The target is a nucleotide kinase from Methanocorpusculaceae.

Target sequence: MAEEKMHIFLTGDRRVGKSFLLQRVLSTLKPQTSGFITAWGKADAEGTTPLILSDASGTRSAVAACRYTDDRPRKVFPEVFETLGTECLENLQGLVLMDELGRFESSTEKFRSAVFAVLDSDLPVFGVVRDMEIPFLDAVRNHPKTEVIRVTEENRDALFETVLKRIEEILK

Starting minibinder sequence: PPPPPERRREIRAMIYILSQILDIIRSLMYELARRVLKKGSTEFSPEDNEIVKVLFKMIREVEAEIAELEAKL

Here is the predicted structure of the unmutated complex.
Amino acid sequence: MAEEKMHIFLTGDRRVGKSFLLQRVLSTLKPQTSGFITAWGKADAEGTTPLILSDASGTRSAVAACRYTDDRPRKVFPEVFETLGTECLENLQGLVLMDELGRFESSTEKFRSAVFAVLDSDLPVFGVVRDMEIPFLDAVRNHPKTEVIRVTEENRDALFETVLKRIEEILK
Amino acid sequence: PPPPPERRREIRAMIYILSQILDIIRSLMYELARRVLKKGSTEFSPEDNEIVKVLFKMIREVEAEIAELEAKL
């Protein structure tokens, strides 16, 4: 058995439904999970788009960042990543979720270290990584145990069976 | 093989409605985020987190239905 690729990360354009694919696999296999998940809200009149981070079980959640439709710079809440984010990567069980790793790495050294501590381990990871060229994300994609699967509108449905089998394999 | 054009139009109409539902769910997430930030906090109370948990589940379910419909096109 090739134990070198224990982490499966989906990548691709924002609009292609990477988290959809991840969730389909999870709803089919129903594995025990830990780690974290995120979701974006939607602003109406104020043009504010919050990012909400939750542990995989939904026991805690927080506003991790805000993005704006105008030219205001992003607001990142590094303390959310440094506390809740890091804590989500402790006491791990089963399949470790990391949905989604993105641009919010500034002032988040504990969180980034926790991510790499998990990637360096023998724990299976299933995650989503933004399709961006920044050092943190490059290091995740290039990690020796990471397999990257690129999702497009054309291949998303076909990839379901492939990804499902890969997750089954890393879970044994 | 792809369905007839009229059937594809029906499928696209259903996807549009589900997308509107997603917009509503995400607007509710915005309202919860605004509320907690106004209190000077970032972390949701246990009470509010129970609502956040439901909204995450609804997003996943609606997105899954959209994906199933898109696969029929």

All structures and binding effects here are computed predictions, not experimental measurements.

## Mutant 1

Q: Would the swaps Ala33Leu and Arg60Met hurt how the starting binder sticks to the target?

A: Yes, they are predicted to hurt badly. Originally, binder Ala33 in helix 1 rests against target Pro50, and binder Arg60 in helix 2 against target Gln23. The mutant cannot be placed reliably, so its contacts are unknown. Leucine may crowd the proline, but neither swap is tested alone. The starting design remains the template, the best design so far and the basis for the next mutant.

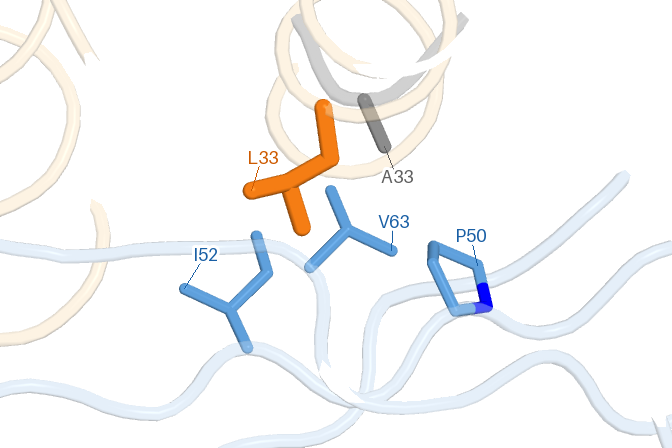
Ala33Leu laid onto the earlier design's pose near target Pro50, Ile52 and Val63, with the old side chain gray, the new one orange and target residues blue. Each close-up shows one of several predicted models, with close polar atoms joined by dashes; the text follows the consensus of the predictions, so the two can differ.

## Mutant 2

Q: Pick the word for the predicted binding of Glu70Arg: stronger or weaker?

A: Stronger. This helix 2 swap replaces a salt bridge to target Arg156 with two neighboring positive charges, so the local chemistry does not explain the gain. Small shifts elsewhere may contribute: binder Leu22 now meets target Phe20, and binder Tyr30 leaves target Ala43 and hydrogen-bonds to target Asp44. This mutant becomes the template.

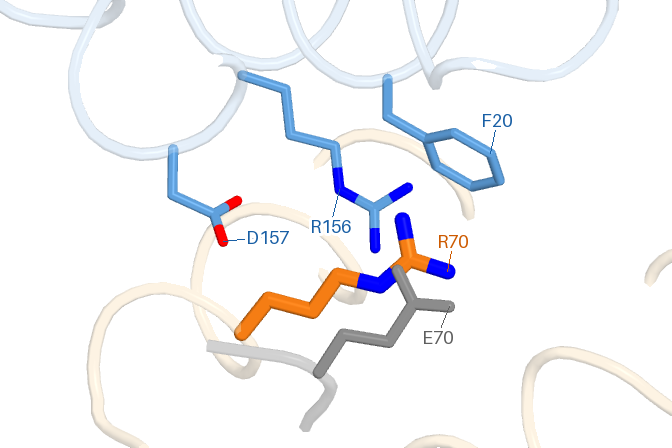
Glu70Arg beside target Phe20, Arg156 and Asp157.

## Mutant 3

Q: If we swap in Tyr30Phe, does the binder hold onto the target any differently?

A: Yes, its predicted hold weakens. Either ring, projecting from helix 1, lies against target Asp44 and Pro50, but phenylalanine lacks the hydroxyl that hydrogen-bonds to Asp44. Losing that bond is the likely cost. The template keeps Tyr30.

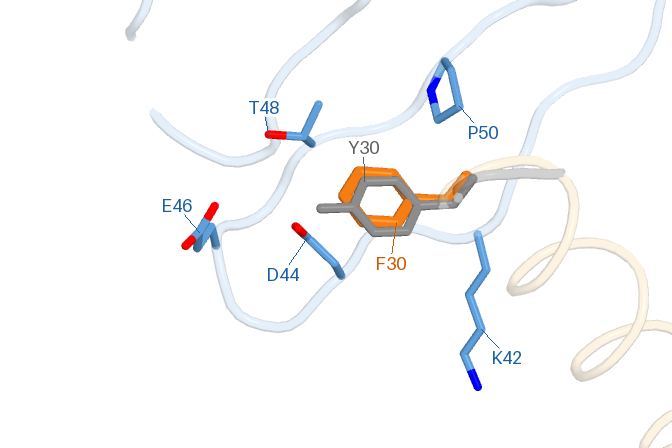
Tyr30Phe among target Lys42, Asp44, Glu46, Thr48 and Pro50.

## Mutant 4

Q: Would Leu37Phe hurt how the binder sticks?

A: No, no real effect is predicted. Binder Leu37 in helix 1 covers the hydrophobic target residues Val63 and Phe77. Phenylalanine also reaches target Cys66, while binder Met29 gains target Gly41 and binder Thr42 loses target Val80. The extra bulk seems to bring no net benefit, and the template is unchanged.

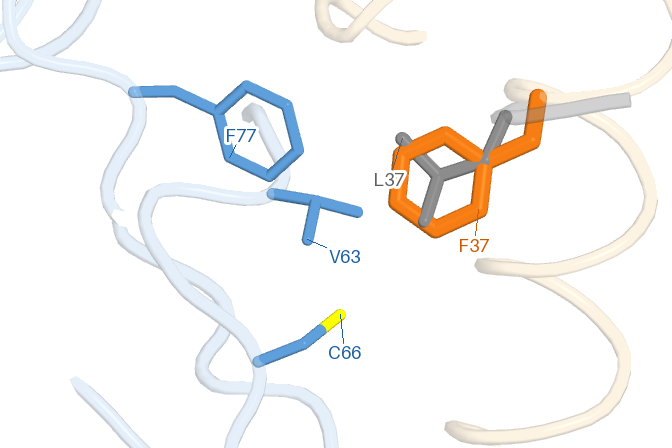
Leu37Phe with target Val63, Cys66 and Phe77.

## Mutant 5

Q: With Leu37Arg and Glu43Lys, is binding expected to be stronger or weaker?

A: Weaker. Binder Arg37 still contacts target Val63 and Phe77, but brings a charge to a greasy patch. In the binder's loop, Glu43 forms a salt bridge with target Arg60, whereas lysine loses it and only grazes target Ser61 and Ala62. Either change could be responsible, and neither is kept.

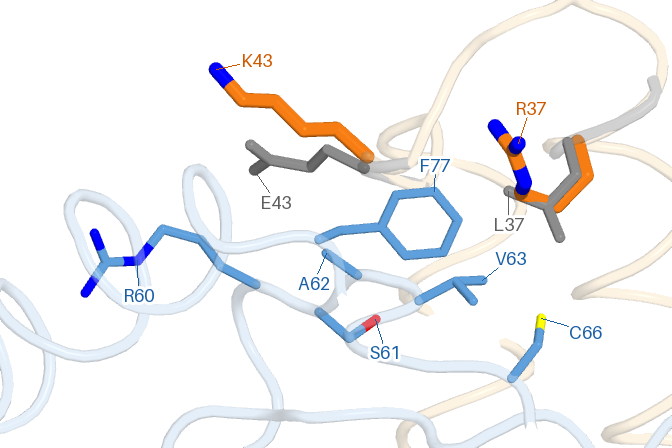
Leu37Arg and Glu43Lys near target Arg60, Ser61, Ala62, Val63 and Phe77.

## Mutant 6

Q: If we introduce Asn49Thr and Phe56His, does the binder's hold change?

A: Yes, it is predicted to loosen greatly. In helix 2, binder Asn49 hydrogen-bonds to the backbone of target Gly58, Thr59 and Ser61; the shorter threonine touches that stretch without those bonds. Binder Phe56 covers target Ile37, Thr38, Ala39, Ile52 and Ser54, while the smaller, more polar histidine scarcely reaches Ala39. A polar anchor and a hydrophobic one vanish together, so their shares of the loss are unknown. The template stays.

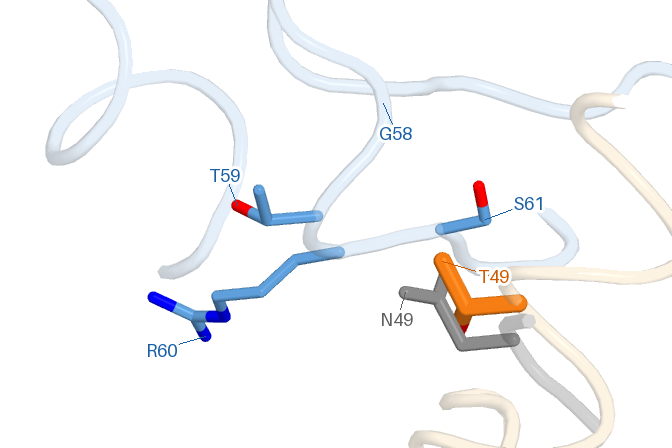
Asn49Thr beside target Gly58, Thr59, Arg60 and Ser61.

## Mutant 7

Q: Would Tyr30Thr with Glu63Lys hurt the binder's grip?

A: No, the pair is actually predicted to help. Binder Thr30 stays against target Asp44 and Pro50, trading tyrosine's hydrogen bond to Asp44 for one to the backbone of target Lys42. In helix 2, binder Lys63 retains glutamate's hydrogen bond to target Ser19 and its contacts with target Phe20 and Gln23, and adds packing against Ser19. Either swap could supply the gain, and both enter the template.

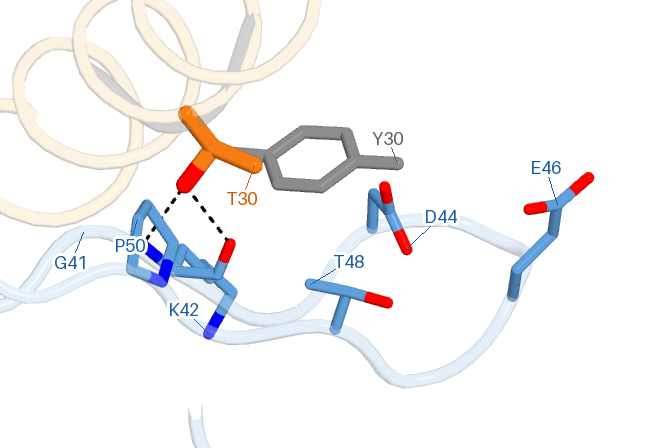
Tyr30Thr among target Gly41, Lys42, Asp44 and Pro50.

## Mutant 8

Q: Which word fits the predicted binding of Arg60Lys: stronger or weaker?

A: Neither; it is about equal. Both side chains are long and positive, and both lean on target Gln23, so lysine probably does the same job. The template keeps its Arg60.

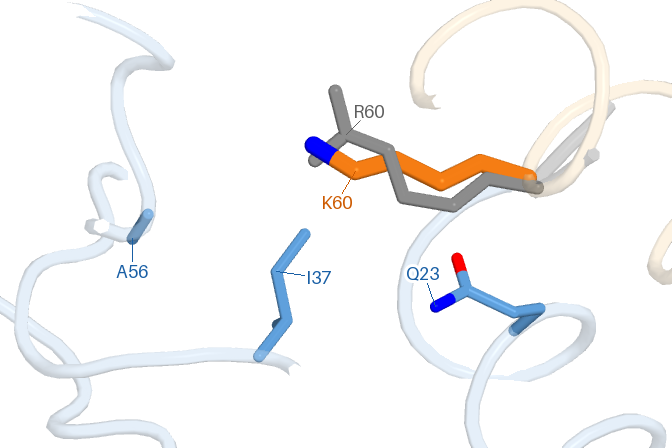
Binder Arg60Lys near target Gln23, Ile37 and Ala56.

## Mutant 9

Q: If we swap in Phe44His, does the binder hold on any differently?

A: Not really; the predicted hold is much as before. Phe44 in the binder's loop nestles against target Ile52, Ser61, Ala62 and Val63. Histidine gives up that packing but retains the backbone-to-backbone hydrogen bond with target Ser61, which may matter more here than the ring does. The swap is not kept.

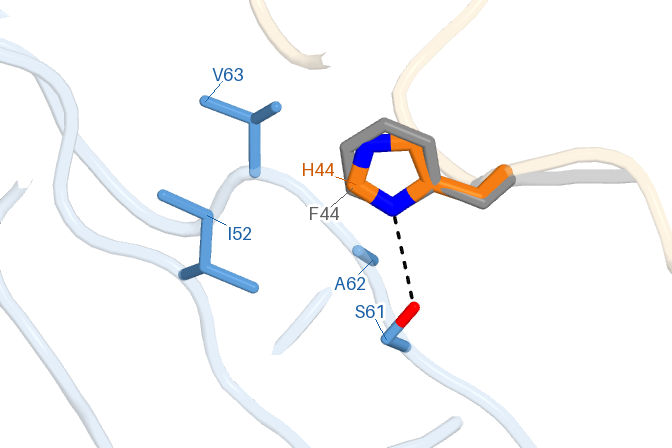
Phe44His with target Ile52, Ser61, Ala62 and Val63.

## Mutant 10

Q: Would Thr30Ile hurt how the binder sticks?

A: Yes, it is predicted to hurt. Isoleucine contacts target Lys42, Ala43, Asp44 and Pro50, but threonine's hydrogen bond to the Lys42 backbone is gone. As with Tyr30Phe, removing a hydroxyl is unfavorable, suggesting that this target loop prefers a hydrogen-bond partner to more nonpolar surface. The template keeps Thr30.

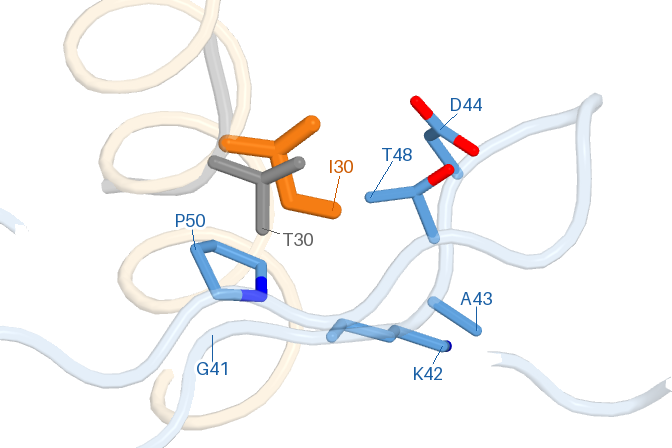
Thr30Ile beside target Lys42, Ala43, Asp44 and Pro50.

## Mutant 11

Q: Is the modelled binding of Met29Asn with Phe56Tyr stronger or weaker?

A: Weaker. Binder Met29 in helix 1 spans target Ala39 and Ile52, while the short, polar asparagine reaches only Ile52. Binder Tyr56 keeps most of phenylalanine's contacts, loses target Thr38 and hydrogen-bonds to the target's Ile52 backbone. Both swaps add polarity over a largely hydrophobic surface, which may explain the loss, though their effects are not separated. The template stays.

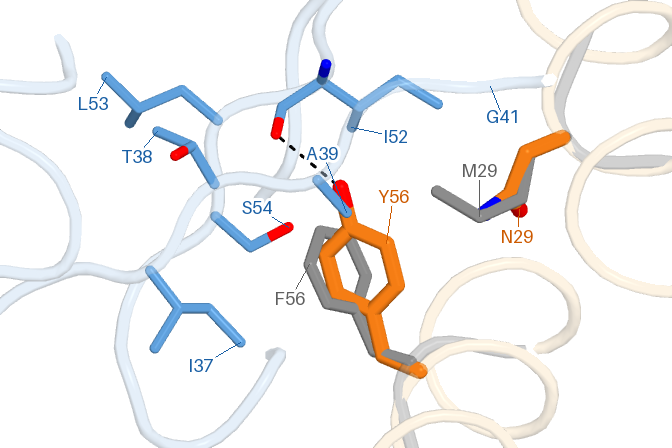
Phe56Tyr and Met29Asn over target Ile37, Thr38, Ala39, Ile52 and Ser54.

## Mutant 12

Q: Do Thr42Arg and Arg70Leu change how the binder holds on?

A: Not really, by prediction. In the binder's loop, Arg42 preserves threonine's backbone hydrogen bond to target Val63 and its contacts with target Phe77 and Val80, adding a salt bridge to target Glu79. Binder Leu70 removes the like-charge pairing with target Arg156 but hardly reaches that residue. Gains and losses may cancel, or all may be small. Neither swap is kept.

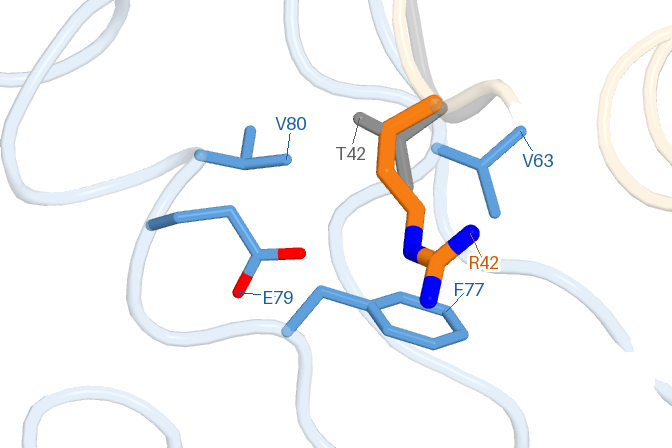
Thr42Arg with target Val63, Phe77, Glu79 and Val80.

## Mutant 13

Q: Would Ser27Glu with Ala67Tyr hurt the binder's grip?

A: No, little change is expected. In helix 1, binder Glu27 settles against target Lys42, which serine only brushes. In helix 2, binder Tyr67 extends alanine's contacts with target Phe20 and Arg24 to Leu21, Arg156, Asp157 and Phe160, hydrogen-bonding to the backbone of Arg156 and Phe160. The contacts do not explain why this wider footprint earns nothing. The template is unchanged.

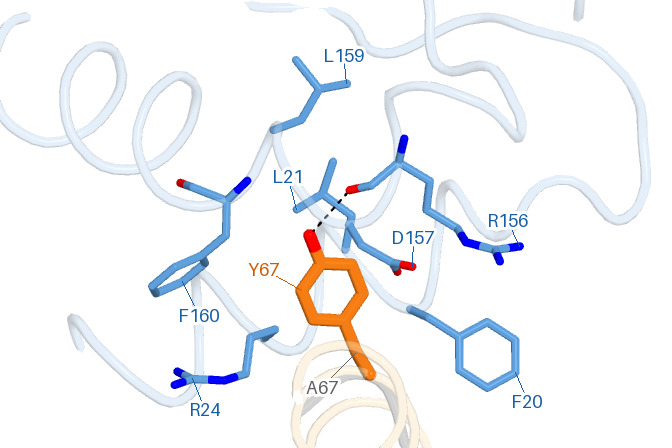
Ala67Tyr among target Phe20, Leu21, Arg24, Arg156, Asp157 and Phe160.

## Mutant 14

Q: Pick the word for predicted binding with Asp23Glu and Arg26Leu: stronger or weaker?

A: Neither; it is about equal. Both swaps lie in helix 1. Binder Glu23 preserves the salt bridge to target Lys42. Binder Leu26, like arginine, lies along target Gly41 and Lys42 and bonds to Lys42 through the backbone. These interactions survive, which probably explains the tie, and the template stays.

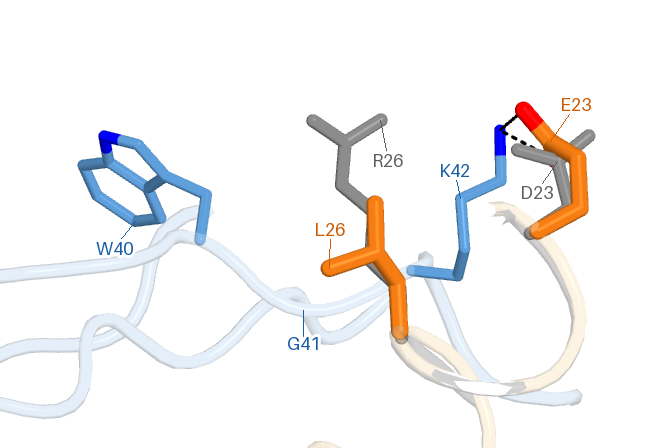
Arg26Leu and Asp23Glu beside target Trp40, Gly41 and Lys42.

## Mutant 15

Q: If we swap in Arg60Asn, does the binder hold on any differently?

A: Not really; the computed hold is similar. Asparagine maintains the contact with target Gln23 and adds a hydrogen bond to it. Such a bond may gain little when water could serve either partner equally well. The template keeps its Arg60.

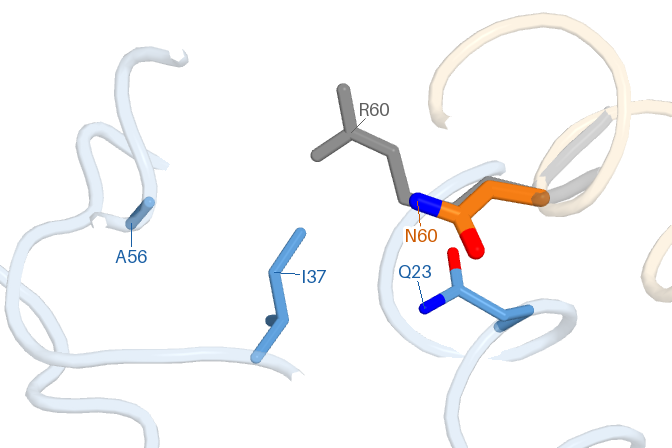
Binder Arg60Asn near target Gln23, Ile37 and Ala56.

## Mutant 16

Q: Would Leu37Val with Glu68Gln hurt how the binder sticks?

A: No, the prediction shows no real effect. Binder Val37 is smaller than leucine but still reaches target Val63 and Phe77. In helix 2, binder Gln68 rests on target Arg24 as glutamate does, suggesting that the negative charge is dispensable. Neither swap is carried forward.

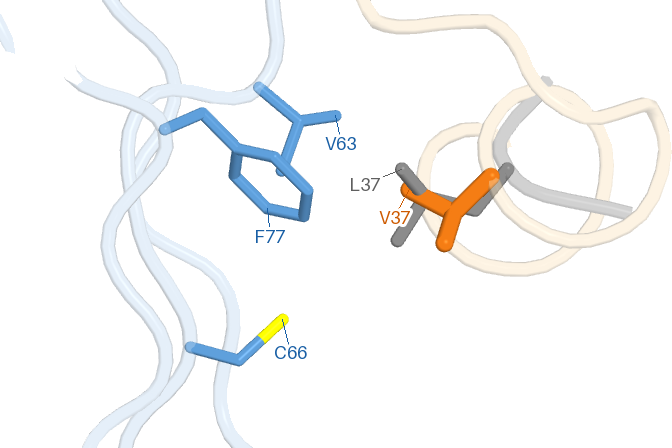
Leu37Val with target Val63, Cys66 and Phe77.

## Mutant 17

Q: Is Glu68Ala predicted to make binding stronger or weaker?

A: Neither; it is about equal. Alanine gives up nearly all of glutamate's contact with target Arg24, so that contact probably contributes little. The template stays.

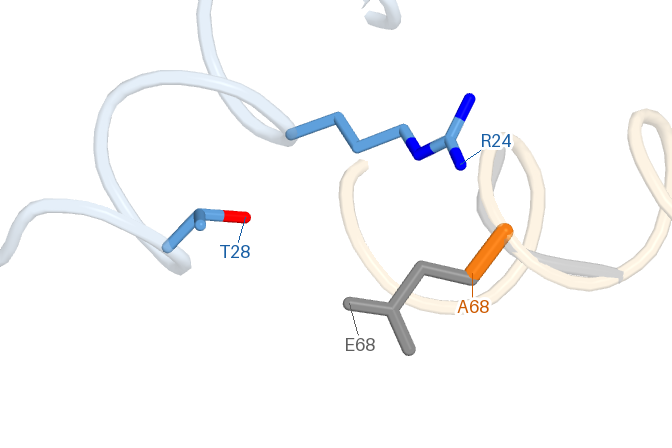
Glu68Ala near target Arg24 and Thr28.

## Mutant 18

Q: If we introduce Leu37Val and Phe56Tyr, does the binder's hold change?

A: Yes, it is predicted to weaken. Binder Val37 keeps target Val63 but this time loses Phe77, and binder Met29 slips off target Ala39. Binder Tyr56 retains phenylalanine's contacts and adds hydrogen bonds to the backbone of target Ala39 and Ile52, which may not repay the cost of burying a hydroxyl. Valine is tolerated in mutant 16 and both Tyr56 mutants fare worse, so tyrosine is a suspect, though it is never tested alone. Neither swap is kept.

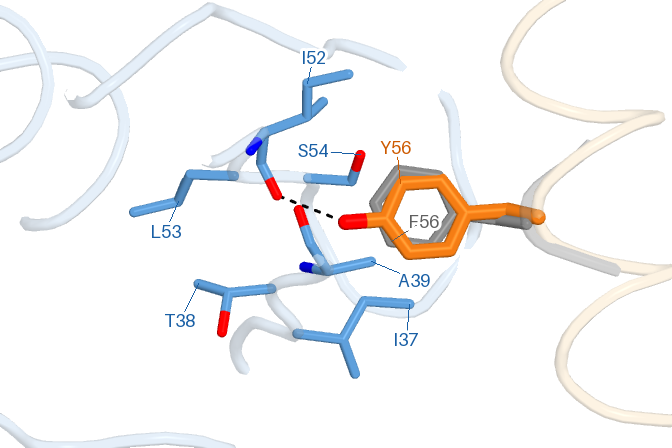
Phe56Tyr over target Ile37, Thr38, Ala39, Ile52 and Ser54.

## The resulting design

The best design overall is mutant 7, which carries Tyr30Thr, Glu63Lys and Glu70Arg. It is predicted to bind far better than the starting design, and its interface is modelled with confidence.

Final sequence: PPPPPERRREIRAMIYILSQILDIIRSLMTELARRVLKKGSTEFSPEDNEIVKVLFKMIREVKAEIAELRAKL

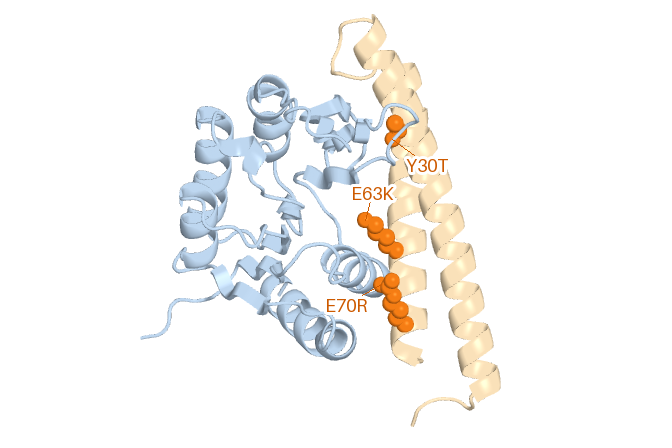
The whole final complex, with the target pale blue, the binder pale orange and the side chains that differ from the start as orange spheres.

## What this target wants

At binder position 30, the predictions favor a hydroxyl that can bond to the target's Lys42 to Asp44 loop. They favor threonine there together with Lys63, which faces target Ser19, Phe20 and Gln23. At binder position 70 they prefer arginine to glutamate, although the contacts leave the reason unclear.

The modelled interface also appears to rest on hydrophobic binder Met29 and Phe56 over target Ala39 and Ile52, and on the amide of binder Asn49 against the target backbone. Small binder Ala33 beside target Pro50 and acidic binder Glu43 facing target Arg60 look worth keeping too. The evidence for all five comes from paired swaps.

Binder position 37 accepts hydrophobic side chains of several sizes, while positions 26, 42 and 44 tolerate the tested swaps, which all preserve their backbone hydrogen bonds. Extra contacts at binder positions 60 and 67 bring no evident gain.

Above all, the predictions argue against a purely nonpolar side chain at binder position 30. More tentatively, they disfavor bulk at 33, added polarity at 29 and 56, positive charge at 37 and 43, and a residue at 49 that cannot hydrogen-bond to the target backbone.